Client: The target is an ArsR family transcriptional regulator from Alicyclobacillus, possibly just one domain of it: MNSRAKDTVQGTAWDGLAVLCERQRLRIVEALSNGERCAAELSATLGIRQNTLSHHIKVLRDYELIRVRRDPDDQRWLYYSINEAKLRRLGHTLMRLADNARSAEETVERPKAATT

The starting minibinder has 93 residues: SLLELYRRIAEAAYEENKDELKRLGREAKKIKKGNPLQRAFHKNLNGFLRVFAGLEDEEEEDEEEEEFEDEEDLELYLATSKQSLFYYLRKLQ

Predicted starting complex, target first:
């Protein structure tokens, strides 16, 4: 009944990857890897319409792939940046899949001398 | 000047002053938009006016009405649209 009471890190990792694997969201995250940006700047440089961009920003923020801060000198401005720790965890997940596949391939392709 | 008009528009949008936006919007329609940054500013202004104030731009034929799934989606659109006016204003200066 309450199986979702615990914040599962494994479920979060797969959800984050699924969210990131949308073409426009990848472009947004890539742009933010070069420094924090406001939404207008992202829209202008990436050619993404404002309404579409706001949807993507909402999703990226909800899954903690990006962070938001207000400009302390002018609170009308919101700036977005990458959640570095989250991206590192997703990258590690992908590396584990690659390592698993390499190990499985080596086991299958070794015809002899498998005994110690 | 032109930049001062745009600044007043962006400030009126941020303050959500519908009466001022309507007045300034009429003045903005008289401006020749030869600069791509000007066209971007006006495109964002027209979108904001349509969503926020229900004001239609009878000259814009290609614009599709935007639909929002919930209040948070609408609020984020309005926030980013207002920031876009200031962004393009900075680029024009």
């Amino acid at each position: 009944m309450n199986s979702r009471a615990k914040d599962t890190v494994q479920g979060t990792a797969w959800d984050g990857l699924a969210v990131l694997c949308e073409r426009q969201r990848l472009r947004i995250v890539e742009a933010l890897s070069n420094g924090e940006r406001c939404a207008a700047e992202l829209s202008a440089t990436l050619g993404i319409r404002q309404n579409t961009l706001s949807h993507h920003i909402k999703v990226l923020r909800d899954y903690e792939l990006i962070r938001v801060r207000r400009d302390p000198d002018d609170q009308r401005w919101l700036y977005y940046s990458i959640n570095e720790a989250k991206l590192r965890r997703l990258g590690h997940t992908l590396m584990r899949l690659a390592d698993n596949a390499r190990s499985a391939e080596e086991t299958v392709e070794r015809p002899k001398a498998a005994t110690t | 000047s032109l930049l001062e008009l745009y600044r007043r528009i962006a400030e009126a949008a941020y303050e959500e002053n519908k009466d001022e936006l309507k007045r300034l919007g009429r003045e903005a329609k008289k401006i020749k938009k030869g600069n791509p940054l000007q066209r971007a500013f006006h495109k964002n202004l027209n979108g904001f006016l349509r969503v926020f104030a229900g004001l239609e731009d009878e000259e814009e034929e290609d614009e599709e009405e935007e639909e929002f799934e919930d209040e948070e989606d609408l609020e984020l659109y309005l926030a980013t649209s207002k920031q876009s006016l200031f962004y393009y204003l900075r680029k024009l200066q």

What does the site look like?

Consultant: The target offers a helical patch around Ala39 and Ala40, a helix running through Gln50, Asn51, Ser54, Lys58 and Arg61, and a loop and strand carrying Arg76, Trp77, Leu78 and Tyr80. The binder meets them mainly with its fourth helix. Every structure and outcome here is a model's prediction, with no experiment behind it.

Client: Each candidate is compared with the template, the best design so far. What does Y14F/D73E do to the starting design?

Consultant: The modelled interface improves, and this becomes the template. In the binder's first helix, Phe14 lies against the target's Arg76 as tyrosine does. In the fourth, the longer Glu73 keeps the hydrogen bond to the target's His55 and adds packing against His55 and Lys58. Extra reach may help, but neither swap is tested alone.

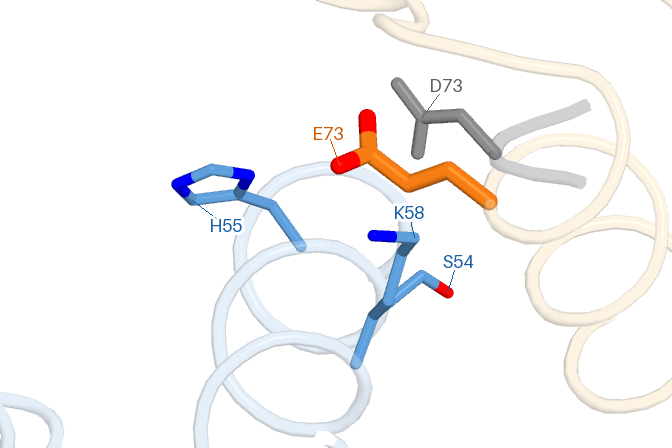
D73E beside the target's Ser54, His55 and Lys58, with the old side chain gray, the new one orange and target residues blue. In every panel, a dashed line is a polar contact in that particular model; a bond that most other predictions lack is treated as absent in the text.

Client: What about Q83T in the fourth helix?

Consultant: It is computed to be strongly unfavorable. The template's Gln83 hydrogen-bonds to the backbone of the target's Arg76 and rests against Trp77 and Leu78. With the shorter, branched threonine, no reliable binding arrangement is predicted, so its contacts cannot be read.

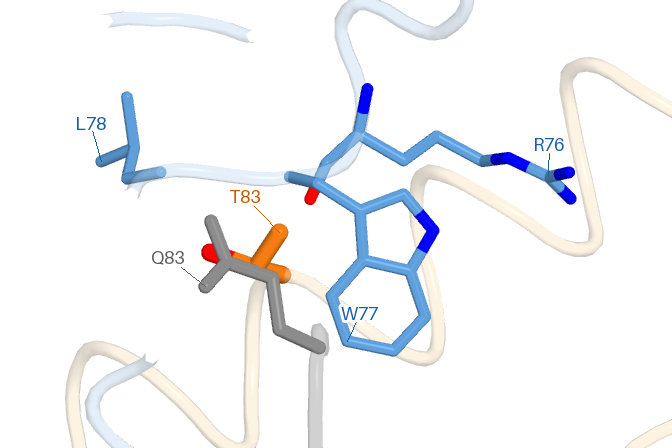
Q83T laid onto the earlier design's pose, near the target's Arg76, Trp77 and Leu78.

Client: And T80Q/Y87W, along the same helix?

Consultant: This pair improves the modelled interface, and both swaps carry forward. The binder's Thr80 touches only the target's Ala39, whereas Gln80 also reaches Ser54 and hydrogen-bonds to the target's Tyr80. The binder's Trp87 keeps tyrosine's contacts with Ala40, Glu41 and Trp77 and spreads onto Cys38 and Ala44. Both larger side chains plausibly fill available space, though their contributions cannot be separated.

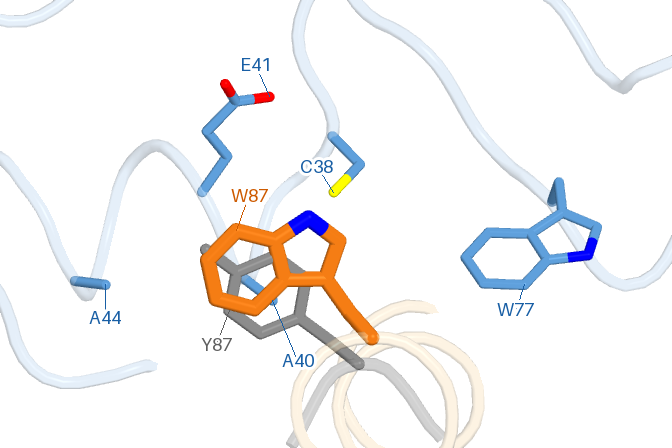
Y87W with the target's Cys38, Ala40, Glu41, Ala44 and Trp77.

Client: How does E72R/Q80A fare?

Consultant: The modelled interface deteriorates. In the fourth helix, the binder's Glu72 forms a salt bridge with the target's Arg61, and arginine replaces that with neighboring positive charges. The binder's Ala80 only grazes the target and cannot hydrogen-bond to its Tyr80. Either loss could be responsible.

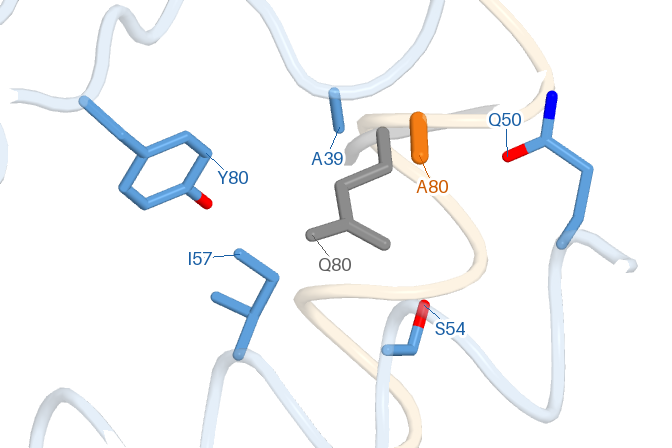
Q80A among the target's Ala39, Gln50, Ser54, Ile57 and Tyr80.

Client: What happens with D70R/S84W?

Consultant: The pair is computed to be highly unfavorable, leaving no dependable model of the complex. In the template, the binder's loop residue Asp70 pairs with the target's Lys58, while Ser84 in the fourth helix sits against Ala40 and hydrogen-bonds to Gln50. Charge reversal could repel the lysine, and tryptophan could crowd the space serine occupies.

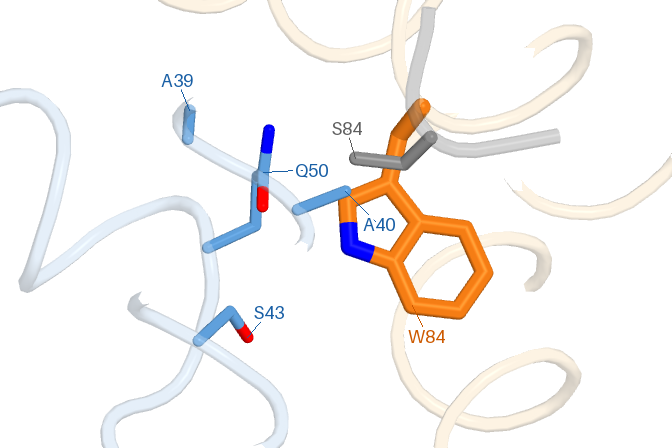
S84W near the target's Ala39, Ala40, Ser43 and Gln50.

Client: What is predicted for E66Y/L76Q?

Consultant: A deterioration of the modelled interface. The binder's Glu66, in the loop, lies against the target's Asn51, which tyrosine hardly reaches. Leu76, in the binder's fourth helix, nestles against the target's Ser54, Ile57 and Lys58. Glutamine gains hydrogen bonds to Ser54 and Arg61 but loses Ile57. Those bonds may not repay the lost nonpolar packing, although the loop swap could also contribute.

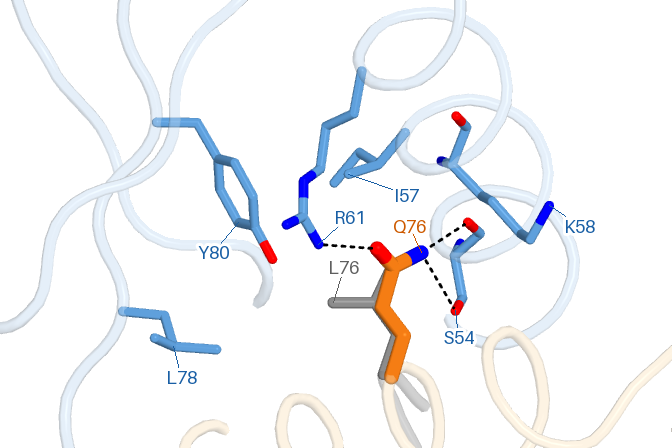
L76Q with the target's Ser54, Ile57, Lys58 and Arg61.

Client: And K43R, in the third helix?

Consultant: The modelled interface is essentially unchanged, so the template stays. The binder's Lys43 sits near the target's similarly charged Arg49, while arginine makes no lasting contact. Relieving that proximity brings no evident benefit.

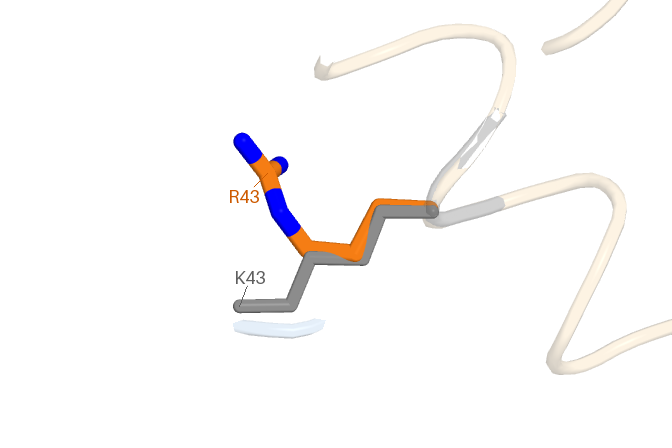
K43R with the old binder laid onto the new pose and no target residue close enough to draw.

Client: How about N44H/W87Y?

Consultant: That candidate is computed to be unfavorable. His44, in the binder's third helix, rests on the target's Gln50, which asparagine only brushes. Meanwhile, the binder's Tyr87 keeps Ala40, Glu41 and Ala44 but loses tryptophan's contacts with the target's Cys38 and Trp77. The smaller ring is a likely cause, though histidine cannot be ruled out.

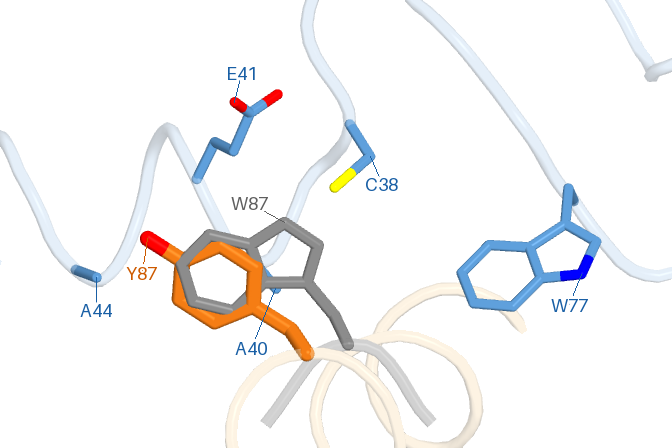
W87Y beside the target's Cys38, Ala40, Glu41, Ala44 and Trp77.

Client: What does L76S do?

Consultant: The modelled interface deteriorates sharply, and the binder has no convincing placement. Serine is small and polar, so it probably cannot replace leucine's packing against the target's Ile57 and the hydrocarbon part of Lys58. This time the loss belongs to binder position 76 alone.

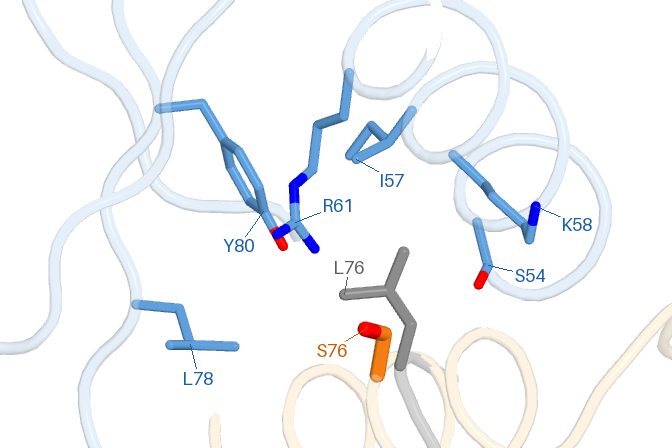
L76S near the target's Ser54, Ile57, Lys58 and Arg61.

Client: And E65I, in the loop?

Consultant: It leaves the modelled interface about level, and is not kept. Glutamate and isoleucine alike merely skim the target's Asn51, which suggests this binder position has little to grip.

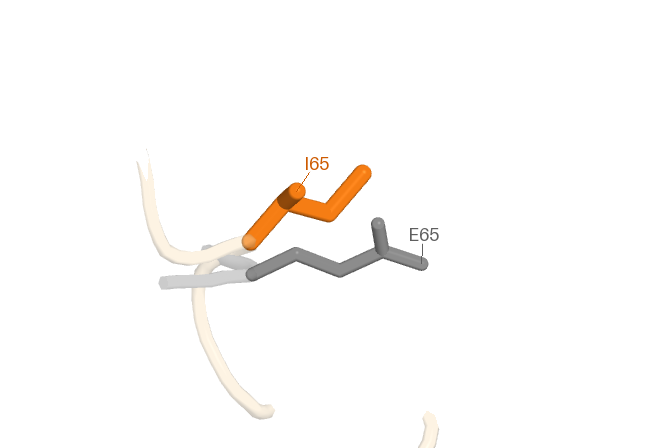
E65I, with no target residue close enough to draw.

Client: What does Q83T do on the current template?

Consultant: Here it is computed to be favorable, and it carries forward. The binder's Gln83 lies against the target's Trp77 and Leu78 and hydrogen-bonds to the Leu78 backbone. Thr83 bonds to the backbone at both Arg76 and Leu78, and packs against Cys38 and Trp77. This template differs from the one where the same swap fares badly only by T80Q/Y87W. Those neighbors may seat the helix so that a short hydroxyl side chain can reach the target's backbone.

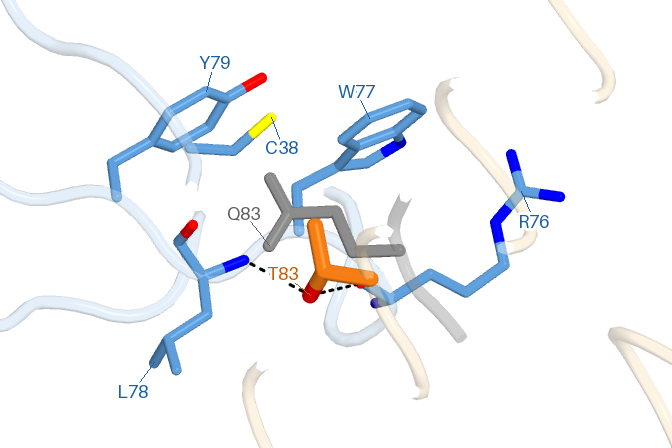
Q83T with the target's Cys38, Arg76, Trp77 and Leu78.

Client: How does L76E compare?

Consultant: With this swap the modelled interface deteriorates. The binder's Glu76 gains a salt bridge to the target's Arg61 and a hydrogen bond to Tyr80, but gives up leucine's packing on Ser54, Ile57 and Lys58. Together with glutamine and serine, it suggests that nonpolar bulk matters more here than polar partners.

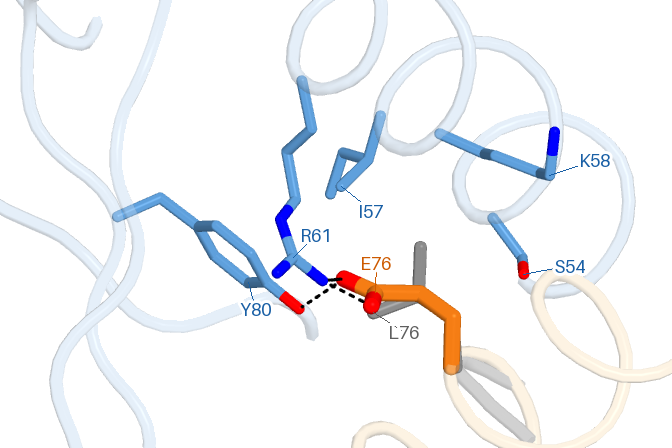
L76E among the target's Ser54, Ile57, Lys58, Arg61 and Tyr80.

Client: What about F68Q, in the loop?

Consultant: No appreciable change is computed, and the template stands. The binder's Phe68 only grazes the target's Ser54, and glutamine finds no stable partner. The ring apparently contributes little directly.

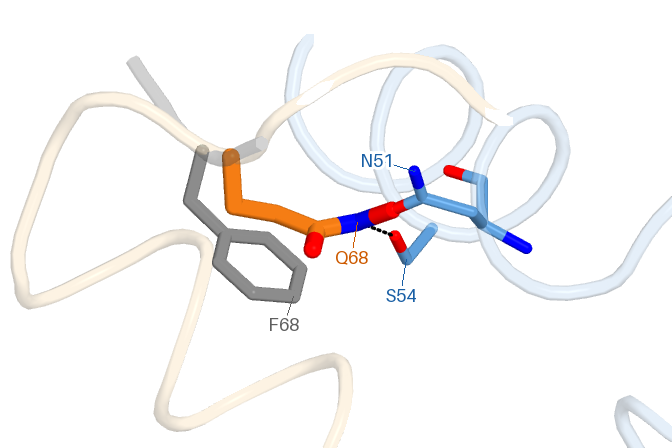
F68Q near the target's Asn51 and Ser54.

Client: And F68L/F86Y?

Consultant: The modelled interface deteriorates severely. The binder's Leu68 gains contact with the target's Asn51. In the fourth helix, Tyr86 keeps phenylalanine's packing against the target's Arg76 and Trp77 and adds a hydrogen bond to Arg76. These contacts do not explain the loss. Position 68 tolerates glutamine, which casts suspicion on Tyr86 without isolating it.

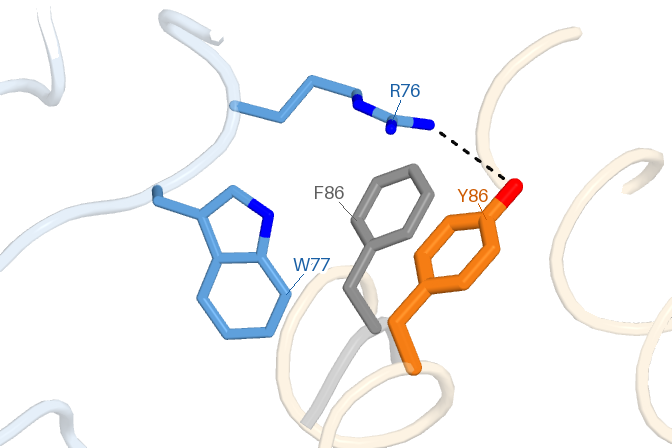
F86Y beside the target's Arg76 and Trp77.

Client: What comes of Q80Y?

Consultant: It is computed to be very unfavorable, with no trustworthy arrangement of the complex. The binder's Gln80 fits against the target's Ala39 and Ser54 while hydrogen-bonding to Tyr80. A rigid aromatic ring may be too bulky for a space that suits a slender, flexible amide.

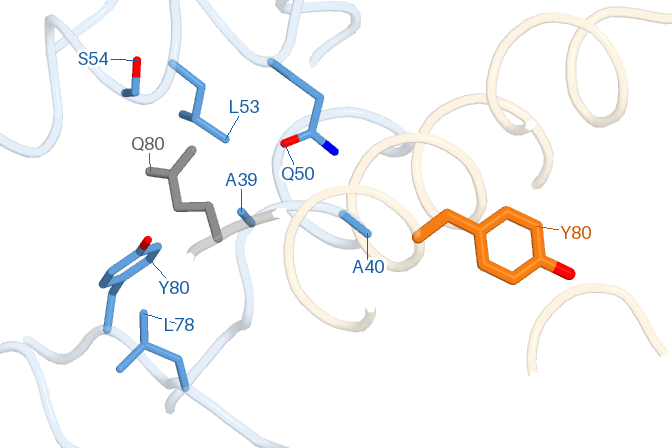
Q80Y laid onto the earlier design's pose, near the target's Ala39, Gln50, Ser54 and Tyr80.

Client: How does G47N/E73D turn out?

Consultant: The modelled interface improves, making this the template. In the binder's third helix, Gly47 has no consistent contact, while Asn47 hydrogen-bonds to the target's Gln50. Returning binder position 73 to aspartate gives up packing on His55 but forms a salt bridge with Lys58, despite the nearby acidic Asp62. The binder's loop shifts its contacts too: Glu64 and Glu66 gain hydrogen bonds to Asn51, while the Glu64 and Asp70 salt bridges disappear. Neither swap can take sole credit, and glutamate's extra reach at 73 is evidently not essential.

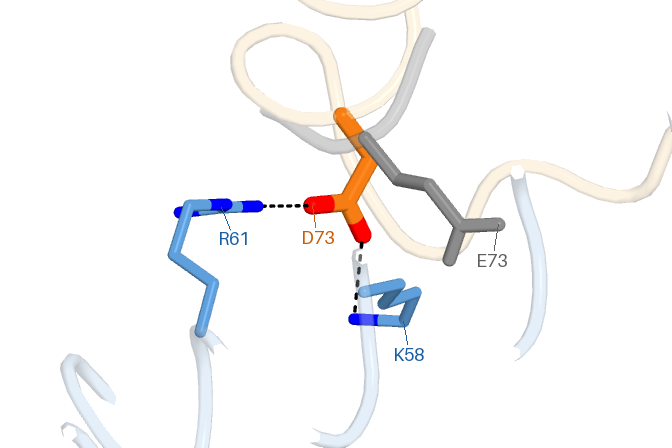
E73D with the old binder laid onto the new pose, beside the target's Lys58 and Arg61.

Client: And K43R/Y77F?

Consultant: The result is computed to be unfavorable. Either residue at binder position 43 scarcely meets the target's Gln50. In the fourth helix, the binder's Tyr77 hydrogen-bonds to Asn51 and rests on Ser54, whereas phenylalanine loses the bond and most of that contact. The binder's Asn47 also switches from Gln50 to Asn51, and Glu66 loses its bond to Asn51. Since K43R alone is neutral on an earlier template, the missing hydroxyl is the likelier cause.

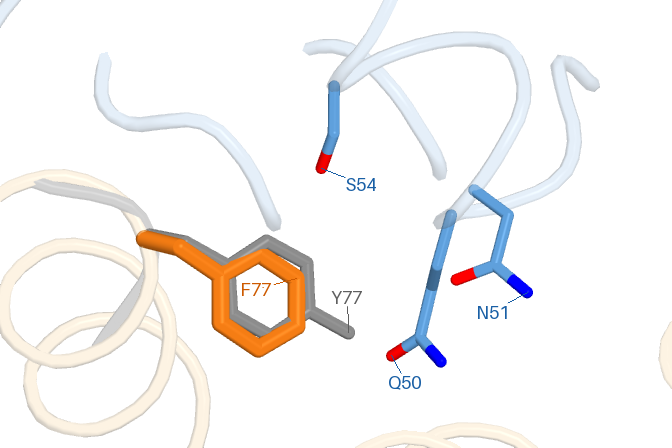
Y77F near the target's Gln50, Asn51 and Ser54.

Client: Which design comes out best overall?

Consultant: The one carrying Y14F/G47N/T80Q/Q83T/Y87W, with Asp73 back as it starts. Its modelled interface is confidently predicted and improves greatly on the starting design: SLLELYRRIAEAAFEENKDELKRLGREAKKIKKGNPLQRAFHKNLNNFLRVFAGLEDEEEEDEEEEEFEDEEDLELYLAQSKTSLFWYLRKLQ

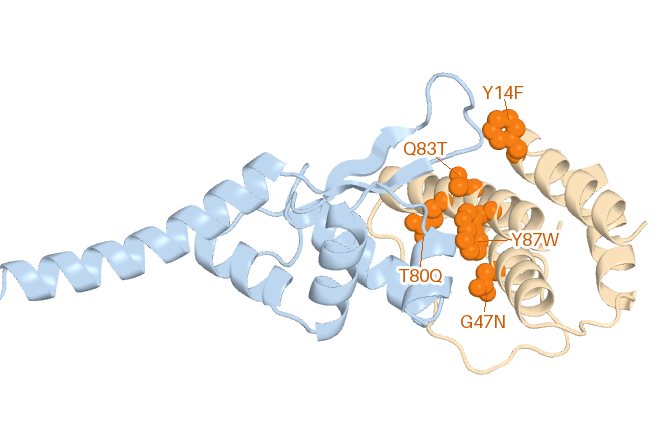
The whole final complex, with the target pale blue, the binder pale orange and side chains that differ from the start as orange spheres.

Client: So what does this target want from a binder?

Consultant: The predictions favor an interface carried by the fourth helix. Binder position 76 suits nonpolar leucine, which in the final model lies against the target's Arg61, Val68 and Leu78. Position 80 suits glutamine, reaching the target's Ser54 and Tyr80. Position 87 appears to suit tryptophan's broad ring over Cys38, Ala40 and Trp77. With those last two residues in place, threonine at 83 is favored for bonding to the target's backbone.

Around that core, the predictions lean toward acidic binder residues at 72 and 73 facing the target's Arg61 and Lys58, a small serine at 84 and phenylalanine at 86. They also lean toward hydrogen-bonding side chains, the binder's Asn47 and Tyr77, facing Gln50 and Asn51. Most of this evidence comes from paired swaps, so it is less certain.

The clearest things to avoid are polar replacements for the binder's Leu76 and a bulky tyrosine at 80. Arginine at 70 or 72, alanine at 80, tryptophan at 84 and tyrosine at 86 are also suspect. A new hydrogen bond or salt bridge is not enough to predict stronger binding when it costs a well-packed side chain.